Antibody Fv variants against a clostridial L-rhamnose mutarotase

The target was L-rhamnose mutarotase from Clostridia, an enzyme that interconverts the α and β forms of L-rhamnose. The sequence used may represent a single domain of the protein.

Target sequence: MEKYTWRAVIKEGMKEEYIRRHDAIWPEMVEVLKEAGVCNYTIWCDGNDLFGYYECEKGLVHALKVQAESEVVARWDISMEPIMTMFQEKPEQVFFLE

The binder was an antibody Fv of 222 residues.

Starting design: VH: QVQLVQSGAEVKKPGSSVKVSCKASGYSITGYFQHWVRQAPGQGLEWIGYIWLGVDDTEYNQKFKDKATITADESTNTAYMELSSLRSEDTAVYYCARSKPYIDYWGQGTLVTVSS VL: DIQMTQSPSTLSASVGDRVTITCSASSSVKTVHWYQQKPGKAPKLLIYTTSKLFSGVPARFSGSGSGTEFTLTISSLQPDDFATYYCHQNNNRPWTFGQGTKVEVK

In silico complex, binder last:
């Protein structure tokens, strides 16, 4: 099963707001992520550093295309701009144990 | 400022081919879908297909699958469309456009005229 | 293919008129987008996601609808608004446009 990882930084003072918004995640965001085949999605925070990981039941290309084509995701990303900054470079997998 | 600048008008004979370029500025083409849309004289808009370099993905409207070939070059920030085996029915203005997820910016268009 | 059918095909109007253009999809779509095109120019985005104004678009433009029926409304037509308008769906492949509605001087 293909995997996707990302990194981001929470902007100063925004950690509680970040958590609150994910606790109240939009139902239509959940729907888009399911349509994209995203599963086992976890986001980890250390200080202000974020690391996201998910698996792709329908493949990585499908997952990325469904999200890139989604107005809901575009709206979510805009809403999150004052909260966090996404890194352009993606983490690389350096170990896997089945 | 986002801008898409296309290559100039072309006059071609039936049976030949043409390659239209679309140079983007103000953004990286790897971050957006790069579309081609045609408009025949006095007609509406038809979606031809797109390329998205983010995952090396290209899709075509089935109508144009054997007519158009869409490519892109990240190093020059330029998308291309080649039309093969030109016929008079291929005479149209061809637009490039970007989307994520909806088309928000268009090139100025390239008139391709096919006549004997 | 989802056919997008606009009505009317041509509309004669005067400055100050309320103009309504409809777009009917042959099967249900989630959203449509509206474009304005003037002769010899590329289309410009007006309304995205059925009802949202694109940056710099005057508030006299509005969009609404769902399912198979969508509308673009110009509340008080201005001289700059004489143009051809296209609806567009990007929900199902192939992506399709309406045939266009020309708004011209009465």
């Amino acid at each position: 099963m293909e995997k996707y990882t990302w990194r981001a930084v929470i902007k100063e003072g925004m950690k509680e707001e970040y958590i609150r918004r994910h606790d109240a995640i939009w139902p239509e965001m959940v729907e888009v992520l399911k349509e994209a085949g995203v599963c086992n999605y976890t986001i980890w925070c250390d200080g202000n550093d974020l690391f996201g990981y998910y698996e792709c039941e329908k493949g990585l290309v499908h997952a990325l295309k469904v999200q890139a084509e989604s107005e809901v995701v575009a709206r979510w990303d805009i809403s999150m701009e004052p909260i966090m900054t996404m890194f352009q470079e993606k983490p690389e997998q350096v170990f896997f144990l089945e | 400022q986002v801008q898409l600048v296309q290559s100039g008008a072309e006059v071609k004979k039936p049976g030949s081919s043409v390659k239209v370029s679309c140079k983007a500025s103000g953004y990286s083409i790897t971050g957006y879908f790069q579309h081609w849309v045609r408009q025949a004289p006095g007609q509406g808009l038809e979606w031809i297909g797109y390329i998205w370099l983010g995952v090396d993905d290209t899709e075509y409207n089935q109508k144009f699958k054997d007519k158009a070939t869409i490519t892109a070059d990240e190093s020059t920030n330029t998308a291309y469309m080649e039309l093969s085996s030109l016929r008079s029915e291929d005479t149209a203005v061809y637009y490039c456009a970007r989307s994520k997820p909806y088309i928000d910016y268009w090139g100025q268009g390239t008139l391709v005229t096919v006549s004997s | 293919d989802i056919q997008m059918t606009q009505s009317p095909s041509t509309l004669s109007a005067s400055v100050g008129d309320r103009v309504t253009i409809t777009c009917s999809a042959s099967s249900s779509v989630k959203t449509v987008h509206w474009y304005q095109q003037k002769p010899g120019k590329a289309p410009k985005l007006l309304i995205y996601t059925t009802s949202k104004l694109f940056s710099g678009v005057p508030a006299r433009f509005s969009g609404s609808g769902s399912g198979t029926e969508f509308t673009l409304t110009i509340s008080s037509l201005q001289p700059d608004d004489f143009a051809t308008y296209y609806c567009h769906q990007n929900n199902n492949r192939p992506w399709t446009f309406g045939q266009g509605t020309k708004v011209e001087v009465k």

The site lay mainly on the helical surface running from V61 to R75, with S70 in a short loop. It presented nonpolar side chains (V61, L64, A68) next to positive charges (K65, R75) and negative ones (E69, E71). Below, binder residues carry H: for the heavy chain or L: for the light chain, numbered sequentially along each, and target residues have no prefix. All structures were computer models, and every effect on binding was predicted from them rather than measured.

In the starting model, H:W52 lay against L64, K65 and A68, and H:F33 against A68 and E69. K65 formed a hydrogen bond with H:Y50 and salt bridges with H:D57 and H:E59, while E69 paired with L:R93. Each variant was built on and compared with the best design so far, called the reference.

Variant 1. H:P101A+H:Y102R increased predicted affinity. In CDR-H3, the proline had rested on E69, S70 and E71. The alanine kept the contact with E71 and made a backbone-to-backbone hydrogen bond with A68, possibly because alanine has the amide hydrogen that proline lacks. H:Y102 had made no lasting contact, whereas the arginine lay against E71 and formed a salt bridge with it. Elsewhere, L:T49 gained a hydrogen bond to E71 and H:D57 reached V61, while H:K100 lost its packing on A68. Either edit could have supplied the gain, and both were carried into the new reference.

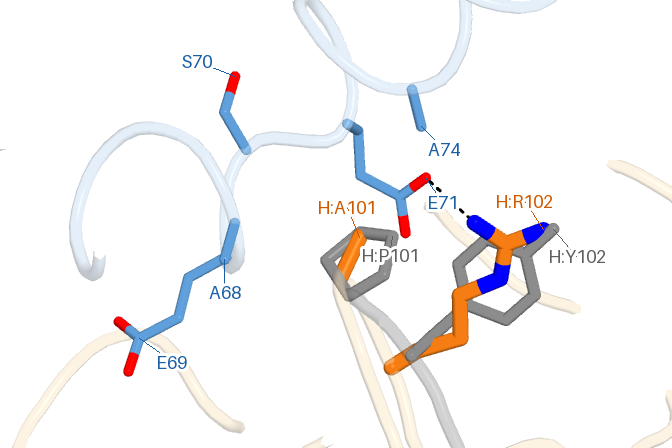
H:P101A+H:Y102R beside A68, E69, S70, E71 and A74, with old side chains in gray, new ones in orange and target residues in blue. Each close-up shows one of several predicted models, with close polar atoms joined by dashes; the description keeps to bonds found in a majority of the models.

Variant 2. L:T31Y was predicted to strengthen binding. The threonine in CDR-L1 had no persistent contact with the target, but the tyrosine packed against E71. Its longer, flat side chain probably bridged a gap that threonine could not. H:R102 stopped packing against E71 but kept its salt bridge, so the glutamate now had both a charge partner and an aromatic neighbor. This variant became the reference.

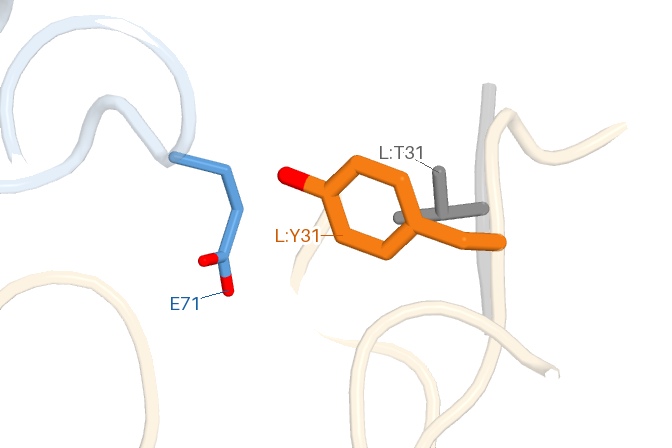
L:T31Y shown with target residue E71.

Variant 3. With H:G54F+H:V55A, predicted binding was improved. Glycine at this CDR-H2 position had made no stable contact. The phenylalanine settled against L64, the strand residue Y4 and the loop residue K90, and its backbone hydrogen-bonded to K90. An aromatic ring suits such a patch, where another ring, a leucine and the hydrocarbon stem of a lysine offer nonpolar surface. H:V55 had packed against V61 and L64, which the alanine only grazed. The new ring plausibly outweighed that loss, although the edits were not tested apart. Both were kept in the reference.

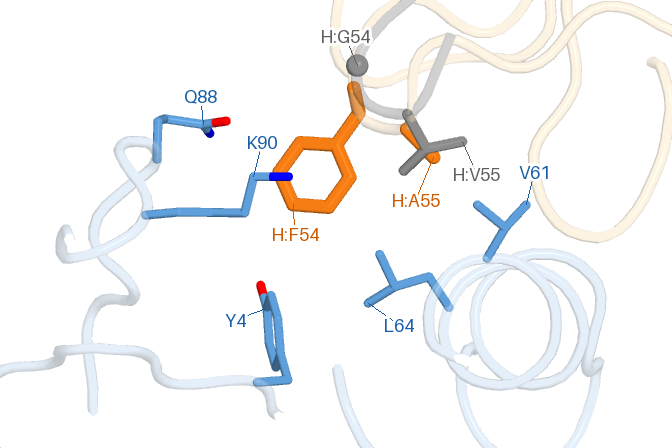
H:G54F+H:V55A with Y4, V61, L64, Q88 and K90.

Variant 4. H:Y50R+H:F54M decreased predicted affinity. In CDR-H2, the arginine gave up the tyrosine's hydrogen bond to K65. It packed against E69 and formed a salt bridge there, but also put a positive charge beside K65, and H:E59 now sat close to the like-charged E69. The flexible methionine held none of the phenylalanine's contacts with Y4, L64 and K90. The new salt bridge apparently did not make up for these changes, and the reference was retained.

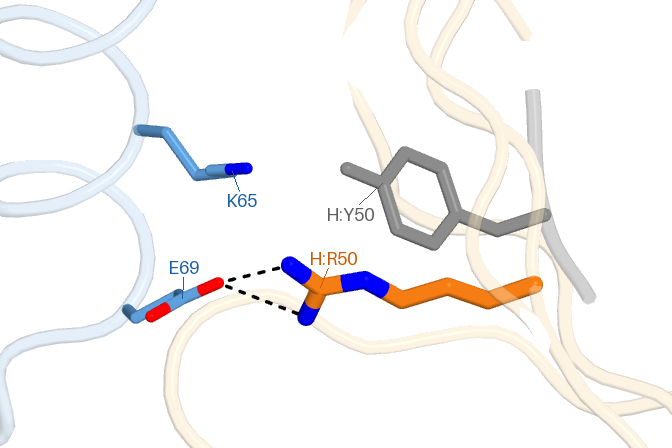
H:Y50R shown with K65 and E69.

Variant 5. H:D57W+L:T49R was predicted to weaken binding greatly. The tryptophan in CDR-H2 still touched V61 but could not replace the aspartate's salt bridge to K65. The arginine in CDR-L2 lay against E71, as the threonine had, while bringing its charge near R75. The contacts of H:F33 and H:Y50 with K65 also disappeared, as did the H:A101 backbone bond to A68. Lost attraction and added repulsion may both have contributed. Neither edit was kept.

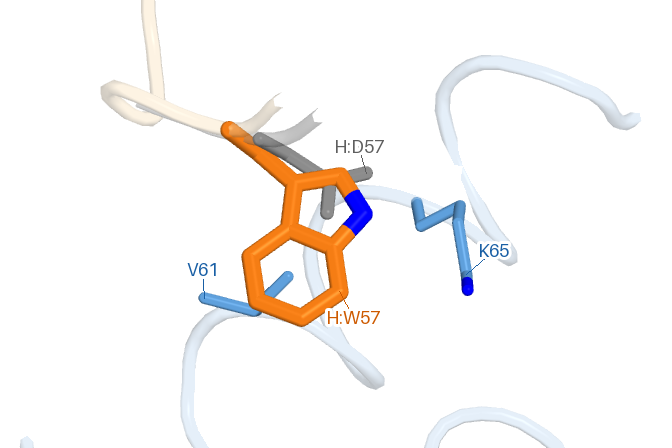
H:D57W next to V61 and K65.

Variant 6. For H:W52E+L:K30Y, predicted binding was sharply reduced. The tryptophan in CDR-H2 had covered L64, K65 and A68, whereas the lysine in CDR-L1 had no regular target partner. The variant could not be placed reliably on the target, so its new contacts were unknown. Loss of the tryptophan was the likelier cause, though this pair alone could not establish that. The reference was unchanged.

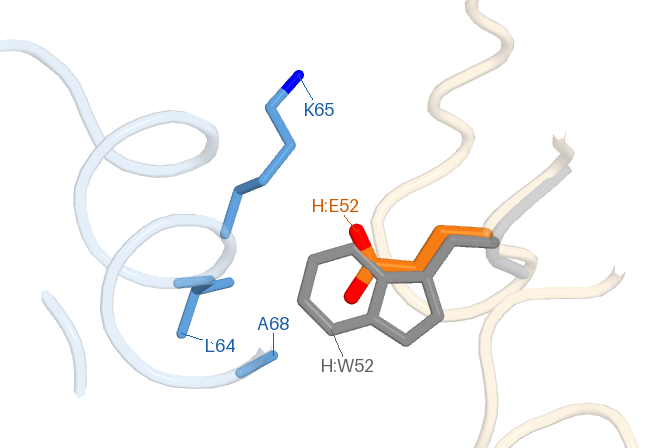
H:W52E overlaid on the reference pose, with L64, K65 and A68.

Variant 7. H:Y50Q lowered predicted affinity. The tyrosine had hydrogen-bonded to K65, and the glutamine only brushed K65 and E69. Glutamine can also accept a hydrogen bond, but it is shorter and more flexible, and it probably could not hold its polar tip where the ring had held the hydroxyl. H:Y50 stayed in the reference.

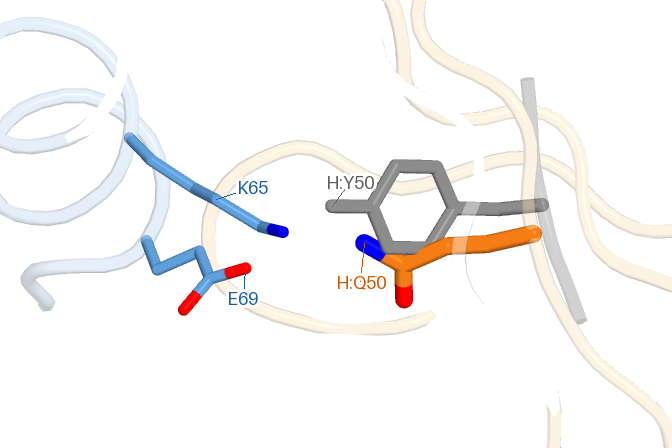
H:Y50Q with target residues K65 and E69.

Variant 8. H:W52E alone caused a large decrease in predicted affinity. As in variant 6, modelling gave no trustworthy arrangement of the complex, which showed that this edit was sufficient without L:K30Y. Glutamate might seem a natural partner for K65, but the tryptophan had covered a largely nonpolar surface formed by L64, A68 and presumably the lysine's stem. A smaller, charged group would cover it poorly and would crowd more negative charge near H:D57 and H:E59. The edit was dropped.

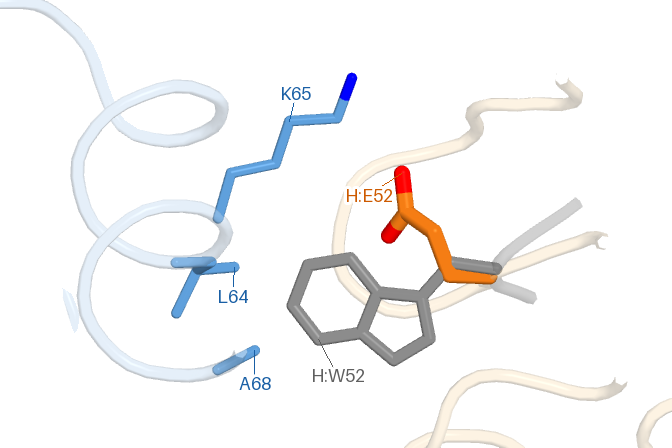
H:W52E beside L64, K65 and A68.

Variant 9. H:Y50L+L:K52R was predicted to weaken binding substantially. Leucine has no polar group to bond with K65, and it made no sustained target contact. In CDR-L2, the lysine had sat near the like-charged R75, while the arginine neither stayed there nor found a partner. The H:A101 backbone bond to A68 was also lost. Every replacement of H:Y50 so far had removed its hydrogen bond and lowered predicted affinity, but the larger drop here could not be assigned to one edit. The reference stood.

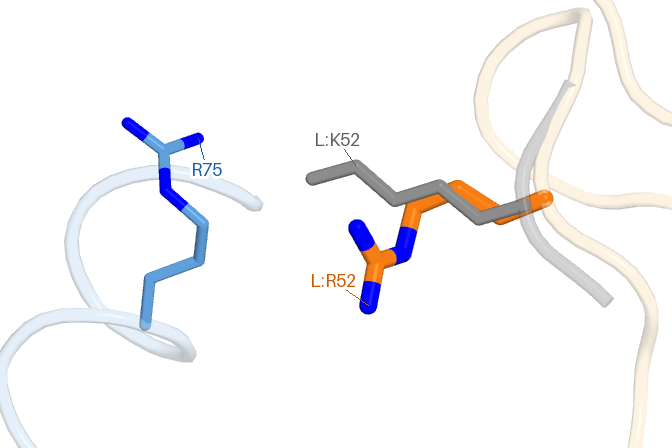
L:K52R shown with target residue R75.

Variant 10. With H:A101I, predicted binding was greatly reduced. The isoleucine touched E69, S70 and E71, much as the original proline had, and the backbone bond to A68 was gone. E71 lost its salt bridge with H:R102 and its packing against L:Y31 and L:T49. New salt bridges, from L:K30 to E35 and from L:K52 to E71, did not compensate. The branched side chain was probably too bulky to let CDR-H3 sit close to the target. Alanine was retained.

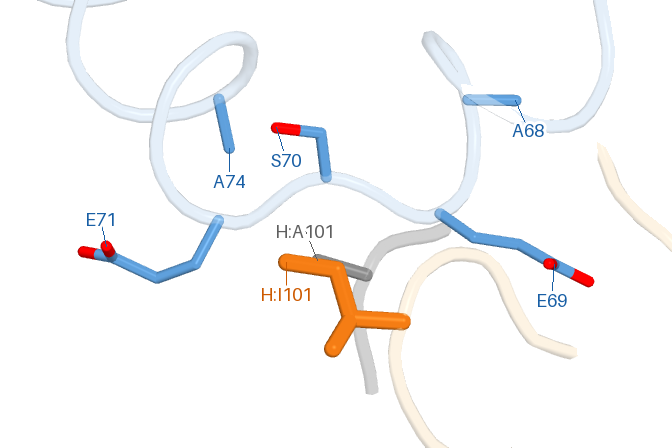
H:A101I with A68, E69, S70, E71 and A74.

Variant 11. H:D57M decreased predicted affinity. Methionine preserved the contact with V61 but removed the salt bridge to K65. As in variant 5, H:F33 and H:Y50 lost hold of K65 and the H:A101 backbone bond to A68 disappeared. H:E59 also came near the negative charge of E69. The recurring losses suggested that the aspartate helped position K65 for its other partners. The edit was not carried forward.

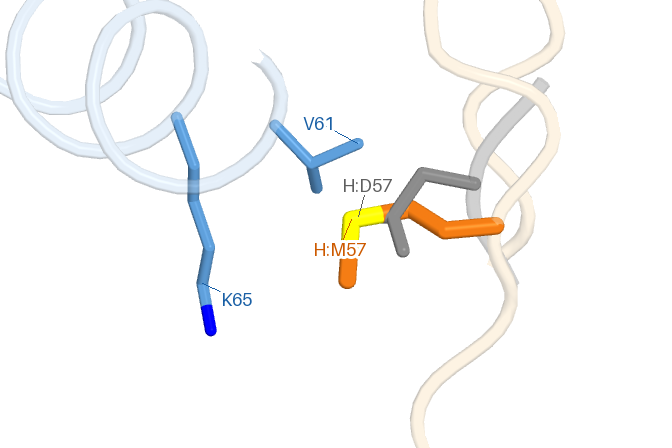
H:D57M shown with V61 and K65.

Variant 12. H:E59W+L:Y48R led to a steep fall in predicted affinity. The glutamate in CDR-H2 had formed a salt bridge with K65, and the tryptophan found no lasting contact. At framework position L:48, the arginine only skimmed E71, just like the tyrosine. L:K52 was no longer close to R75, which should if anything have eased repulsion. The missing salt bridge was the clearest loss, although the contacts did not fully explain the size of the drop. The reference was kept.

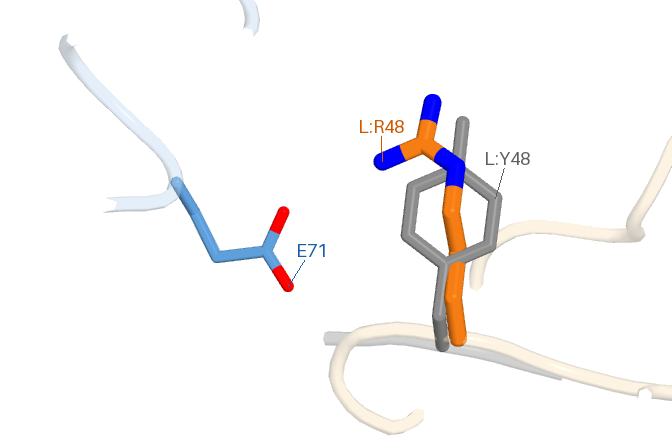
L:Y48R next to target residue E71.

Variant 13. H:E59Y+H:R102W was predicted to weaken binding severely. H:Y59 made no consistent contact, so K65 again lost the glutamate. H:W102 spread over E71, A74 and I78 but gave up the arginine's salt bridge to E71. The Fv shifted on the target, with H:F33 and H:Y50 leaving K65 and H:W52 leaving A68. The added nonpolar contact apparently could not replace the charge pairing, and neither edit was adopted.

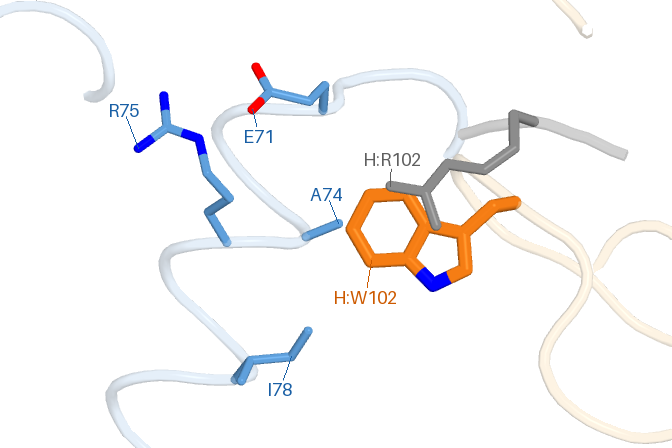
H:R102W with E71, A74, R75 and I78.

Variant 14. For H:F33R+H:A101N, predicted binding was far weaker. The phenylalanine in CDR-H1 had lain across K65, A68 and E69, and the alanine had bonded to the backbone of A68 and touched E71. No dependable pose emerged for the variant. A positive charge near K65, or a larger side chain at H:101, could each have disrupted the fit, but this remained conjecture. The reference did not change.

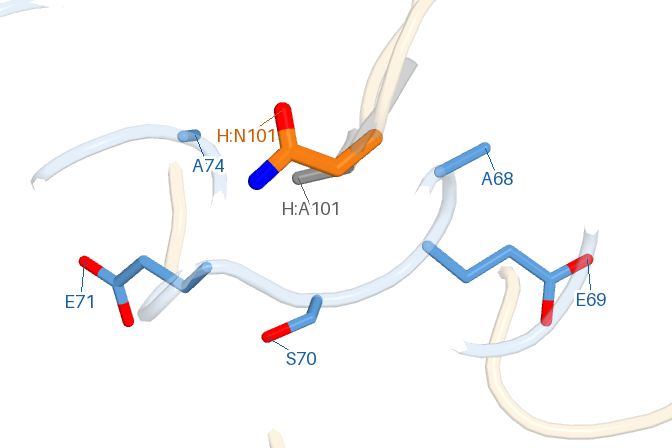
H:A101N shown with A68, E69, S70, E71 and A74.

Variant 15. H:K100T+L:Y31N greatly decreased predicted affinity. In CDR-H3, both lysine and threonine made only glancing contact with A68 and E69. The shorter asparagine lost the tyrosine's packing against E71, undoing the contact gained in variant 2. The H:A101 backbone bond to A68 also vanished, perhaps because the neighboring edit altered the loop. A salt bridge from L:K30 to E35 and a hydrogen bond from L:T49 to E71 appeared without offsetting the losses. Both edits were discarded.

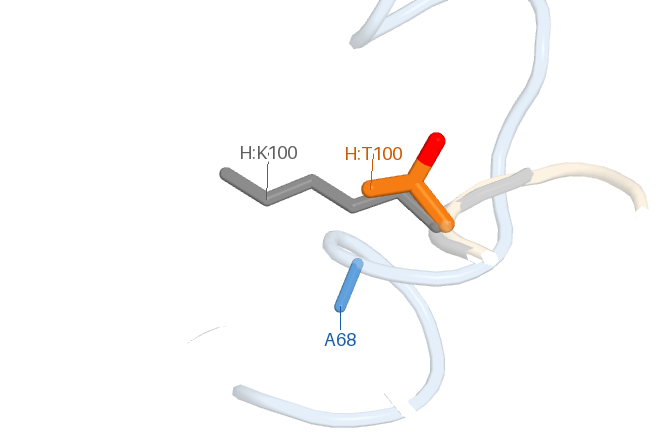
H:K100T beside target residue A68.

The best design overall was variant 3, which carried H:G54F+H:V55A+H:P101A+H:Y102R+L:T31Y relative to the start. Its predicted binding was greatly improved over the starting design, and its interface was modelled with confidence.

Final design: VH: QVQLVQSGAEVKKPGSSVKVSCKASGYSITGYFQHWVRQAPGQGLEWIGYIWLFADDTEYNQKFKDKATITADESTNTAYMELSSLRSEDTAVYYCARSKARIDYWGQGTLVTVSS VL: DIQMTQSPSTLSASVGDRVTITCSASSSVKYVHWYQQKPGKAPKLLIYTTSKLFSGVPARFSGSGSGTEFTLTISSLQPDDFATYYCHQNNNRPWTFGQGTKVEVK

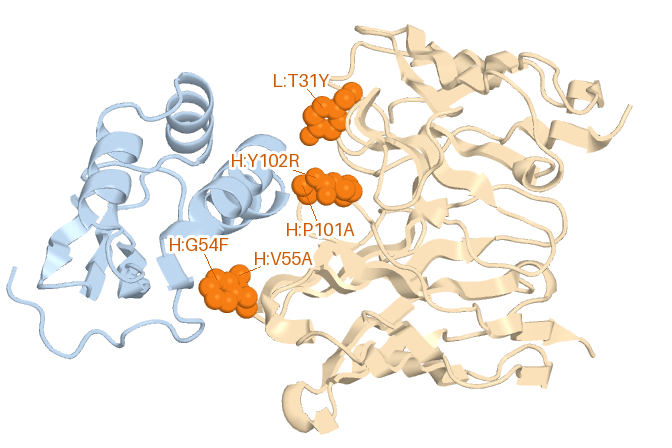
The whole final complex, with the target in pale blue, the binder in pale orange and side chains that differ from the start as orange spheres.

The predictions favored aromatic cover on the nonpolar parts of the site: H:W52 over L64, K65 and A68, H:F33 across K65, A68 and E69, and H:F54 against Y4, L64 and K90. Around K65 they favored the hydroxyl of H:Y50 and acidic side chains at H:57 and H:59. Near A68 they preferred a small residue at H:101 that allowed a backbone hydrogen bond, and at E71 the positive charge of H:R102 with the ring of L:Y31 alongside. Single edits supported H:Y50, H:W52, H:D57, H:A101 and L:Y31 directly, while the other preferences rested on paired edits.

The predictions argued against replacing H:W52 with an acid, adding bulk at H:101, or trading the polar partners of K65 for nonpolar side chains. New positive charges near K65 or R75 also looked unfavorable, though they were only tried in pairs of edits. Salt bridges gained elsewhere did not rescue predicted affinity once the contacts around K65, A68 and E71 had been disturbed.